The surface this binder covers on YwlF, a sugar phosphate isomerase from Actinomycetes, is mostly helical: a patch of small and hydrophobic side chains with charged ones among them. An 88-residue minibinder lies across it, using its first and third helices. Every structure and binding effect here is computed, not measured.

Target: MRIALGNDHAGHALKDHVRGVLDRLGHEVLDRGTDSDAPVDFPDITFATCDAVRTGEADRAVLVCGTGAGALMAANKIAGIRCGLGHDVYSAHQAVEHDDANAIAMGAWLIGPAMAGAVVEAFLGATFDNDEDTLRRVAKLHELELRSARELAAELPADGN

Starting binder: SREEARKKLRKFMEEQLKVFLENQKDFISEEQRKEIEELFDELFDEFFDELRDDDDDDDDDDDDNEEFQQQNFFRFLSIILIKFDAQQ

Computed backbone of the complex, before any changes:
Amino acid sequence: MRIALGNDHAGHALKDHVRGVLDRLGHEVLDRGTDSDAPVDFPDITFATCDAVRTGEADRAVLVCGTGAGALMAANKIAGIRCGLGHDVYSAHQAVEHDDANAIAMGAWLIGPAMAGAVVEAFLGATFDNDEDTLRRVAKLHELELRSARELAAELPADGN
Amino acid sequence: SREEARKKLRKFMEEQLKVFLENQKDFISEEQRKEIEELFDELFDEFFDELRDDDDDDDDDDDDNEEFQQQNFFRFLSIILIKFDAQQ
Repeated sequence: MRIALGNDHAGHALKDHVRGVLDRLGHEVLDRGTDSDAPVDFPDITFATCDAVRTGEADRAVLVCGTGAGALMAANKIAGIRCGLGHDVYSAHQAVEHDDANAIAMGAWLIGPAMAGAVVEAFLGATFDNDEDTLRRVAKLHELELRSARELAAELPADGN
Repeated sequence: SREEARKKLRKFMEEQLKVFLENQKDFISEEQRKEIEELFDELFDEFFDELRDDDDDDDDDDDDNEEFQQQNFFRFLSIILIKFDAQQ
């Protein structure tokens, strides 16, 4: 698969390991993260990474930050992105199989390299179950996203005032 | 029987562990592989015994369901790797 890979400076070392695993498993990596110690804002890196999935340049996204929590929140605000939590192998697999996740976020301060490798392998090896119940729940998730977008659009300030 | 279910799940999960370790062989040394396998042996019986708390559920083919076995492998692998990473 084509995998968008993103990180902030806290996730840099673990991201290098994750990239190695992705390469070894035969995936094409589109690196949208930072290679420097210079601070970056997690929403900017998350958007740059997840945007590749929205445009069809990548099939799935992997995000590696400090805790992963900020990246998880930011990814799930991006239209069409369903980001799972990547701190254990079971949740990573189930996020795809049952929730049709196209992104996963993990925290370098919380998990080690062996877990990160297992999480990525499970996340990318999983396929959406596509049964009636899972389809209905994913559709409801999308409906909630649409409702939130309408409510937020009503809060936008009028131009020029 | 319970003992047959234990042996069957253990065998399935041992094979899945071999697949995982082969896929990660460039990142997991032979010494680390042994440590992970020792954790598997140490922790399996307790993990299996916790699955037995599912009283009065009559899932006719759950023990033989490959999906059930795979999901439990992912859960057990996570338990092992949390301990393994913490020891490094």

Each variant is built on the running best, at first the starting binder. Swapped residues always belong to the binder, and the residues they touch belong to the target.

## Variant 1

Lys25Trp and Asp26Lys alter neighbours of target Arg24: Lys25 shares its charge, and Asp26 forms a salt bridge with it. Glu67His removes an acid near Glu97. Following these swaps, the complex shows greatly impaired predicted binding. No reliable pose emerges; turning a salt bridge into a repulsion may contribute.

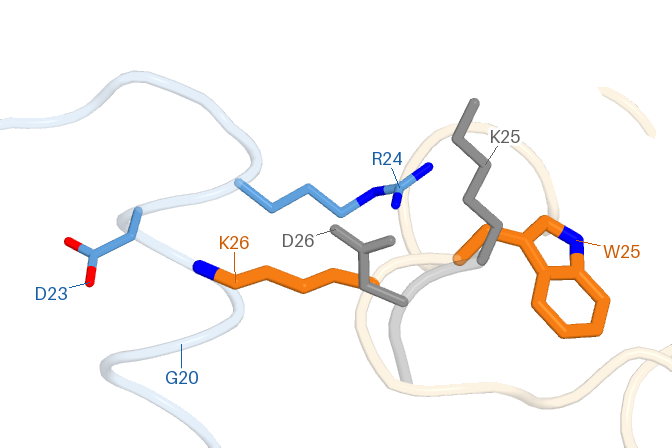
Lys25Trp and Asp26Lys near target Gly20, Asp23 and Arg24, with old side chains gray, new ones orange and target residues blue. In every panel, a dashed line is a polar contact in that particular model; the text goes by what most predictions agree on, which may be fewer bonds.

## Variant 2

Gln24Thr shortens a residue that touches Gly117 and hydrogen-bonds to Glu121. Asp26Glu lengthens Arg24's partner, and Phe84Tyr adds a hydroxyl to the ring against Ala114. The computed verdict is strongly detrimental. The binder's placement becomes uncertain, perhaps because threonine cannot reach Glu121.

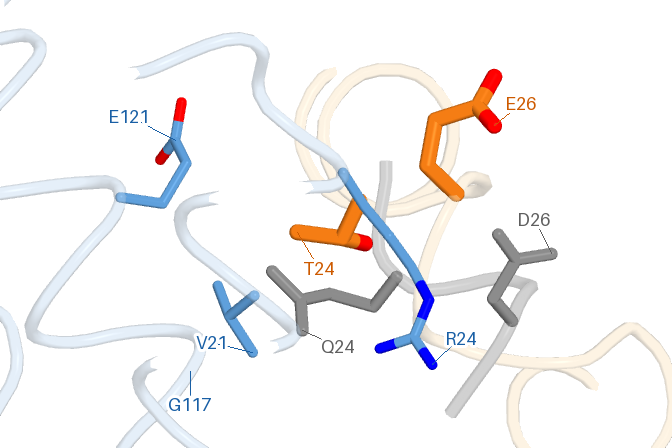
Gln24Thr and Asp26Glu near target Arg24, Gly117 and Glu121.

## Variant 3

Gln24His changes the same partner of Glu121, Glu67Lys reverses the charge near Glu97, and Ile82Val trims a contact with Met115. Against the running best, this variant wins on predicted affinity.

His24 keeps the hydrogen bond and rests against both Gly117 and Glu121, although binder Asn23 no longer nestles against Glu121. Lys67 forms a salt bridge with Asp129, while Val82 only grazes Met115. Better charge matching plausibly helps, but no swap is isolated. All three carry forward.

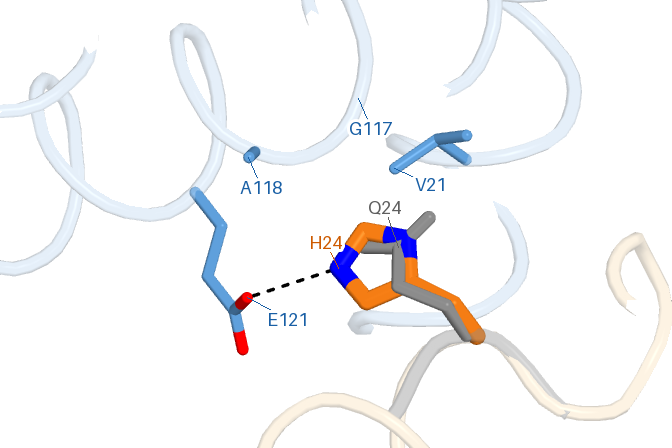
Gln24His near target Gly117, Ala118 and Glu121.

## Variant 4

Leu77Tyr enlarges a residue that brushes Val89 and Ala118, and Phe84Lys replaces the ring against Ala114. Asp85Thr removes a carboxylate that lies against Gly112 and Ala114 and hydrogen-bonds to the backbone of Ala114 and Met115. The modelled interaction loses much strength against the running best, and its geometry is unresolved. Backbone NH groups at the start of a helix suit a carboxylate, which threonine probably imitates poorly.

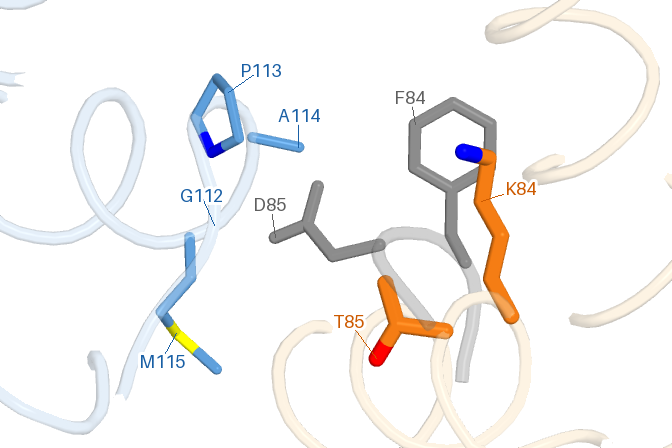
Asp85Thr and Phe84Lys, overlaid on the earlier pose, near target Gly112, Ala114 and Met115.

## Variant 5

Phe27Trp enlarges the ring lying over His17, Gly20, Val21 and Arg24. Lys67Glu gives up the bridge to Asp129, and Gln71Val changes a contact with Tyr90. Following these swaps, predicted binding is severely impaired.

Trp27 and Val71 keep their predecessors' partners, and binder Leu77 settles against Val89, but Glu67 again sits near Glu97. Repulsion may contribute, though it hardly explains so large a loss, since the starting binder has it too.

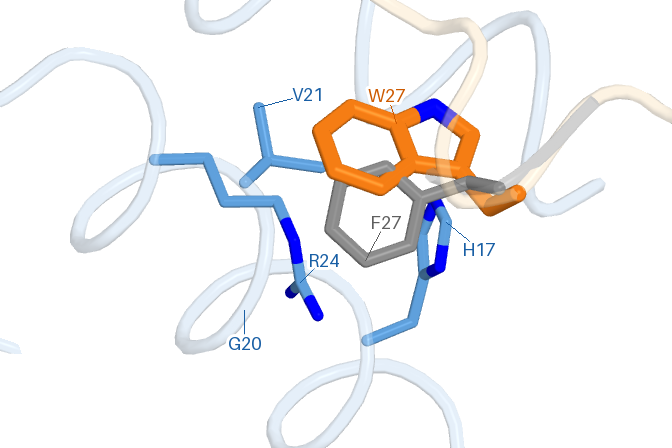
Phe27Trp near target His17, Gly20, Val21 and Arg24.

## Variant 6

Leu77Lys puts a charge by Val89, Phe84Tyr alters the Ala114 contact, and Asp85Leu replaces the backbone-binding acid. The predicted verdict is heavily detrimental, with no dependable pose. Leucine resembles aspartate in shape but its side chain cannot hydrogen-bond, a likely cost.

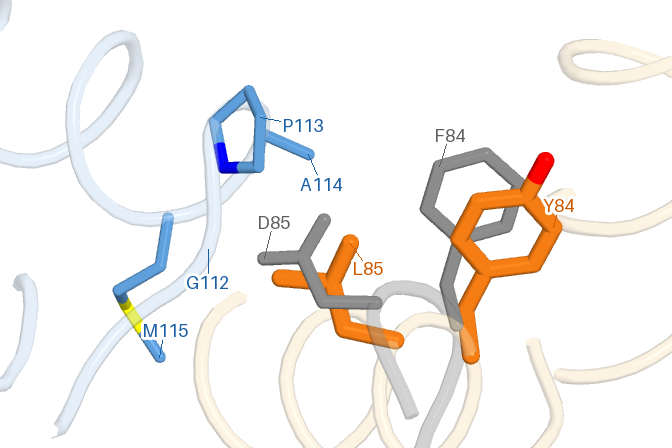
Asp85Leu and Phe84Tyr, overlaid on the earlier pose, near target Gly112, Ala114 and Met115.

## Variant 7

Arg75Pro replaces a contact with Tyr90, Leu81Ile reshapes the side chain against Ala114 and Met115, and Asp85Glu lengthens the acid. Against the running best, the variant loses badly on computed affinity. Its position is unsettled: proline may disrupt the third helix, and glutamate may overshoot the target backbone.

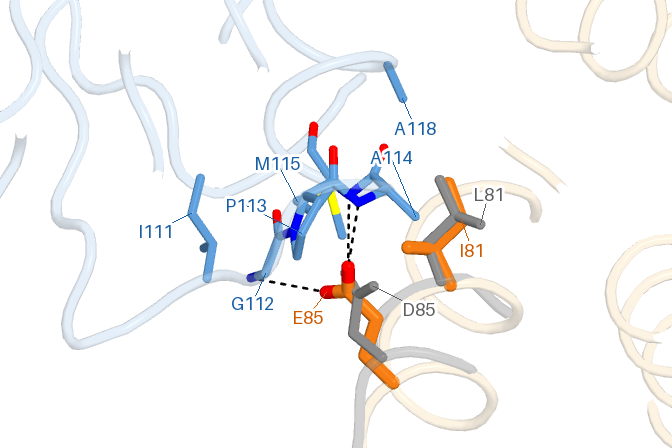
Asp85Glu and Leu81Ile near target Gly112, Ala114, Met115 and Ala118.

## Variant 8

Gln71Met alters a Tyr90 contact, Phe74Val shrinks the ring touching Val89, Tyr90 and His93, and Asp85Tyr replaces the backbone-binding acid. The interaction is predicted to lose a great deal of strength. No trustworthy arrangement appears, possibly because valine leaves a gap while tyrosine crowds the backbone.

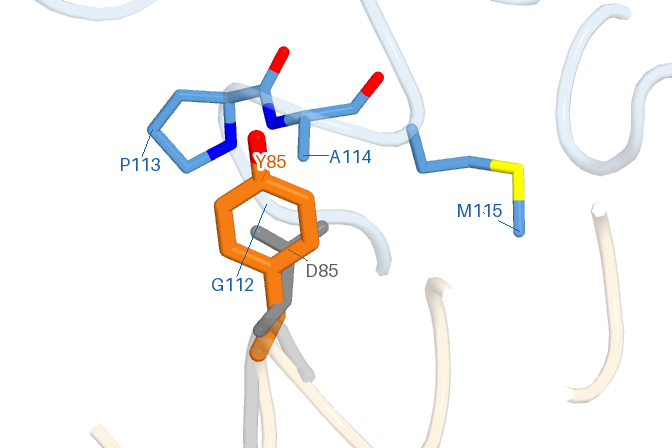
Asp85Tyr, overlaid on the earlier pose, near target Gly112, Ala114 and Met115.

## Variant 9

Phe27Ser removes the ring over Gly20, Ser78Met removes a hydroxyl bonded to the backbone of Val89, and Asp85Ile removes the acid by Ala114. Following these swaps, modelled binding is sharply impaired and the pose is uncertain. Any of these losses could be responsible.

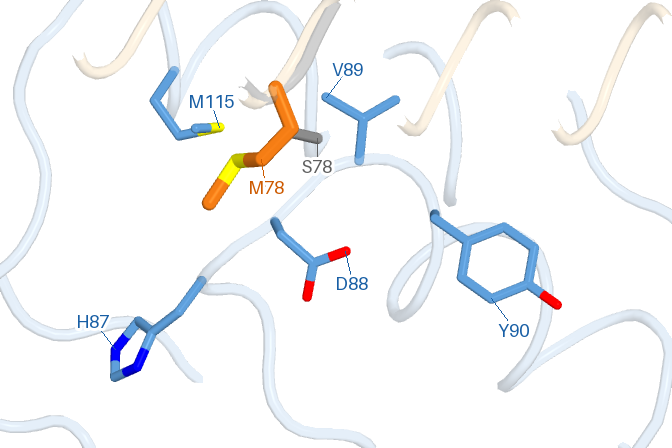
Ser78Met, overlaid on the earlier pose, near target Asp88, Val89 and Tyr90.

## Variant 10

Phe74Leu and Arg75Lys make conservative changes against Tyr90, while Asp85Tyr again replaces the acid by Ala114. The computed verdict is strongly detrimental, without a credible pose. Suspicion falls on position 85, although the ring at 74 is also gone in both Asp85Tyr variants.

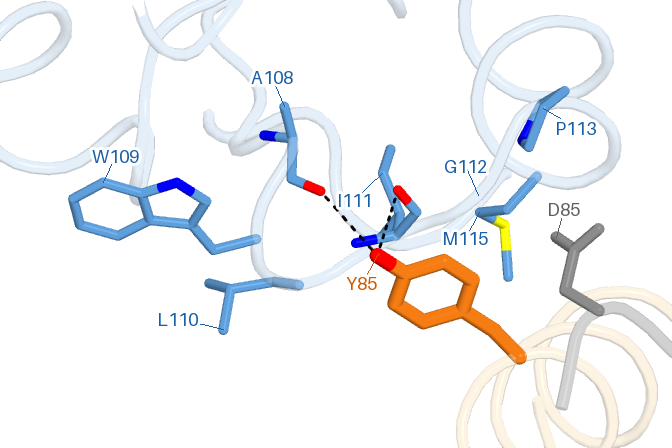
Asp85Tyr near target Trp109, Ile111, Gly112 and Met115.

## Variant 11

Asn23Arg and His24Phe replace hydrogen-bond partners of Glu121, the former also touching Leu25. Ser78Thr adds a methyl beside Val89. Against the running best, the variant loses heavily on predicted affinity and has no well-defined placement. Phenylalanine offers a ring without histidine's hydrogen bond, which may matter here.

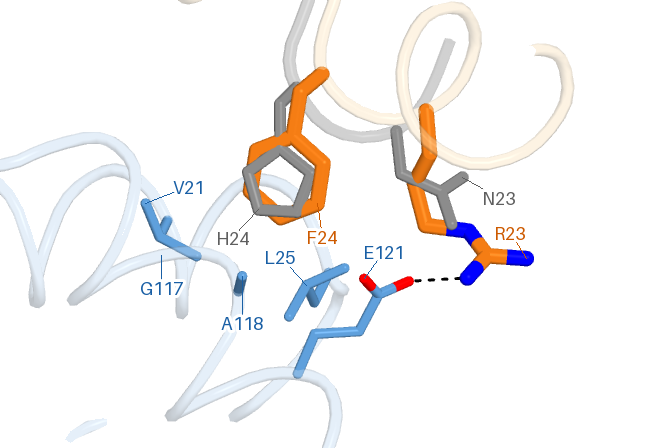
His24Phe and Asn23Arg near target Leu25, Gly117 and Glu121.

## Variant 12

Lys25His removes the positive charge near Arg24. Leu77Glu and Ser78Asp introduce acids where the old residues brush Val89 and bond to its backbone, respectively. The interaction loses much of its computed strength.

His25 makes no lasting contact, and Glu77 lies against Val89. Asp78 bonds to the backbone of Val89 and Tyr90 but sits close to Asp88. Binder Asp85 gains a bond to the Gly112 backbone and loses its packing against Ala114. Repulsion and charge against a hydrophobic surface probably outweigh the added hydrogen bonding.

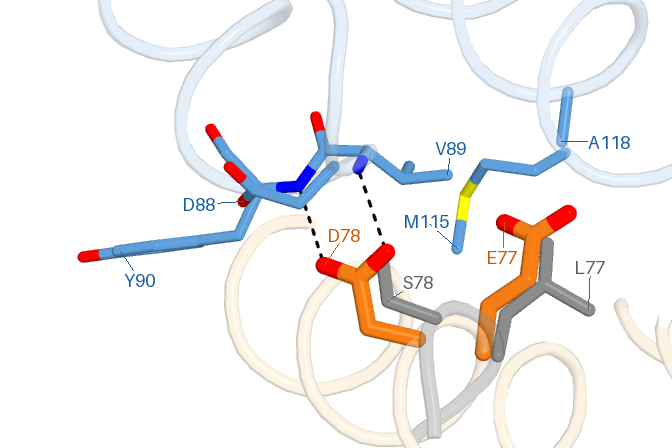
Ser78Asp and Leu77Glu near target Asp88, Val89 and Tyr90.

## Variant 13

Asp26Glu lengthens Arg24's partner, Phe27Leu replaces the ring over Gly20, and Ser78Lys puts a long chain at the Val89 backbone. Following these swaps, predicted binding is greatly impaired. The model cannot place the binder reliably; lysine may be too large for serine's site.

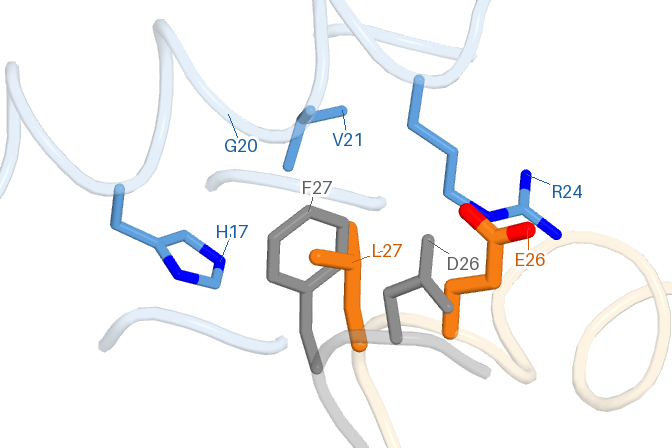
Phe27Leu and Asp26Glu near target His17, Gly20, Val21 and Arg24.

## Variant 14

Gln71Val and Arg75Phe make two neighbours of Tyr90 hydrophobic, and Ser78His puts a ring at the Val89 backbone. The modelled verdict is severely detrimental, with the pose in doubt. The various losses at position 78 suggest a site fitted closely to serine.

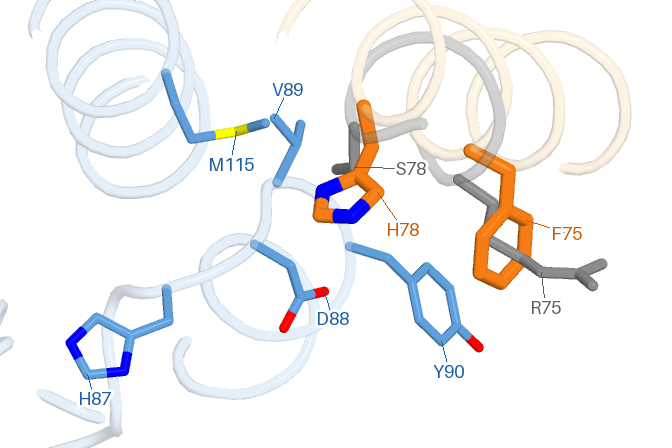
Ser78His and Arg75Phe near target Asp88, Val89 and Tyr90.

## Variant 15

Phe27Met replaces the ring over Gly20, Leu77Gln makes a light Val89 contact polar, and Asp85Thr removes the acid by Ala114. Against the running best, the variant loses by a wide margin on expected affinity. No convincing pose remains. Glycine leaves room for a flat ring, and flexible methionine may cover it less well.

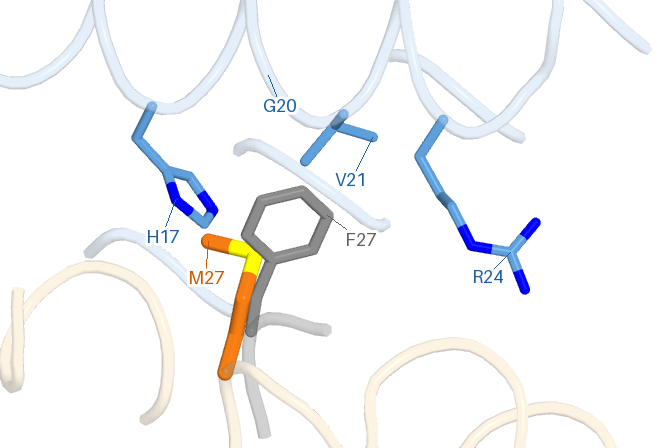
Phe27Met, overlaid on the earlier pose, near target His17, Gly20, Val21 and Arg24.

## Variant 16

Lys25Asp reverses the charge beside Arg24, Ile28Tyr enlarges a loop residue with no stable target contact, and Gln71Glu adds charge against Tyr90. The interaction gains predicted strength over the running best.

Asp25 forms a salt bridge with Arg24, which also gains a hydrogen bond to the backbone of binder Glu22. Tyr28 reaches Ala114. Glu71 stays against Tyr90 but lies near the like-charged Glu97. The new contacts plausibly outweigh that repulsion, though the credit cannot be divided. All three swaps carry forward.

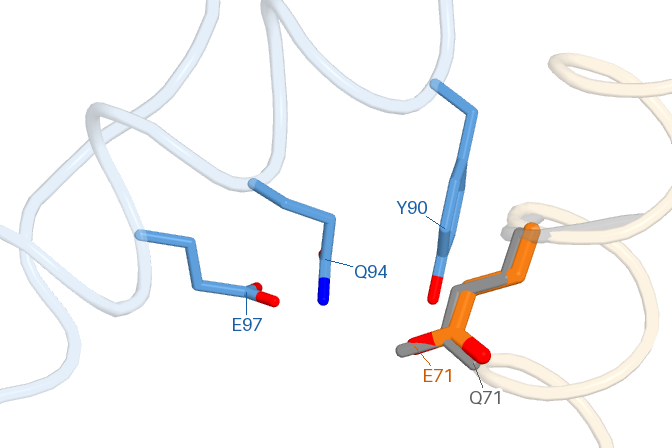
Gln71Glu near target Tyr90, Gln94 and Glu97.

## What this target wants

The best design overall is variant 16, carrying Gln24His, Lys25Asp, Ile28Tyr, Glu67Lys, Gln71Glu and Ile82Val. Its modelled interface is confident, and it is predicted to bind far better than the starting binder.

Final binder: SREEARKKLRKFMEEQLKVFLENHDDFYSEEQRKEIEELFDELFDEFFDELRDDDDDDDDDDDDNEKFQQENFFRFLSIILVKFDAQQ

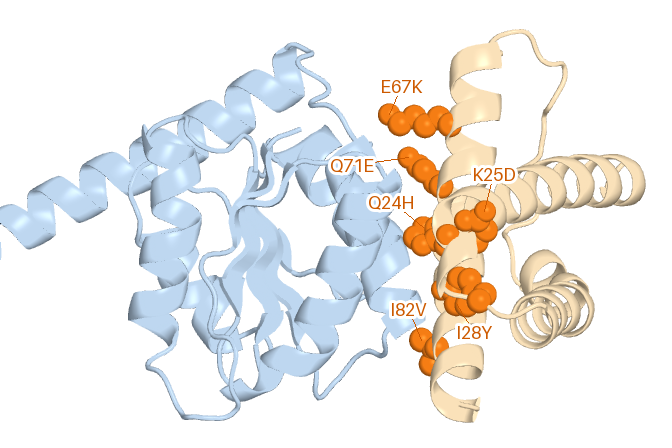
The final complex, with the target pale blue, the binder pale orange and side chains that differ from the start as orange spheres.

Because swaps always come in groups, each preference is an inference. On the binder's first helix, the predictions favor acids at 25 and 26 for target Arg24, hydrogen-bonding Asn23 and His24 for Glu121, and Phe27 over Gly20 and Val21. The following loop can reach target Ala114 with Tyr28.

On the third helix, they favor Phe74 and Arg75 around target Tyr90, with hydrophobic Leu77, Leu81 and Phe84 covering Val89, Met115 and Ala114. Short polar side chains, Ser78 and Asp85, suit the exposed target backbone. Lys67 appears in both improved designs, although its bridge to Asp129 is absent from the final model.

The predictions argue against positive charge facing target Arg24, an acid beside target Asp88, and proline within the third helix. Above all, they favor leaving binder Phe27, Ser78 and Asp85 alone, since every variant that changes one of them fares far worse.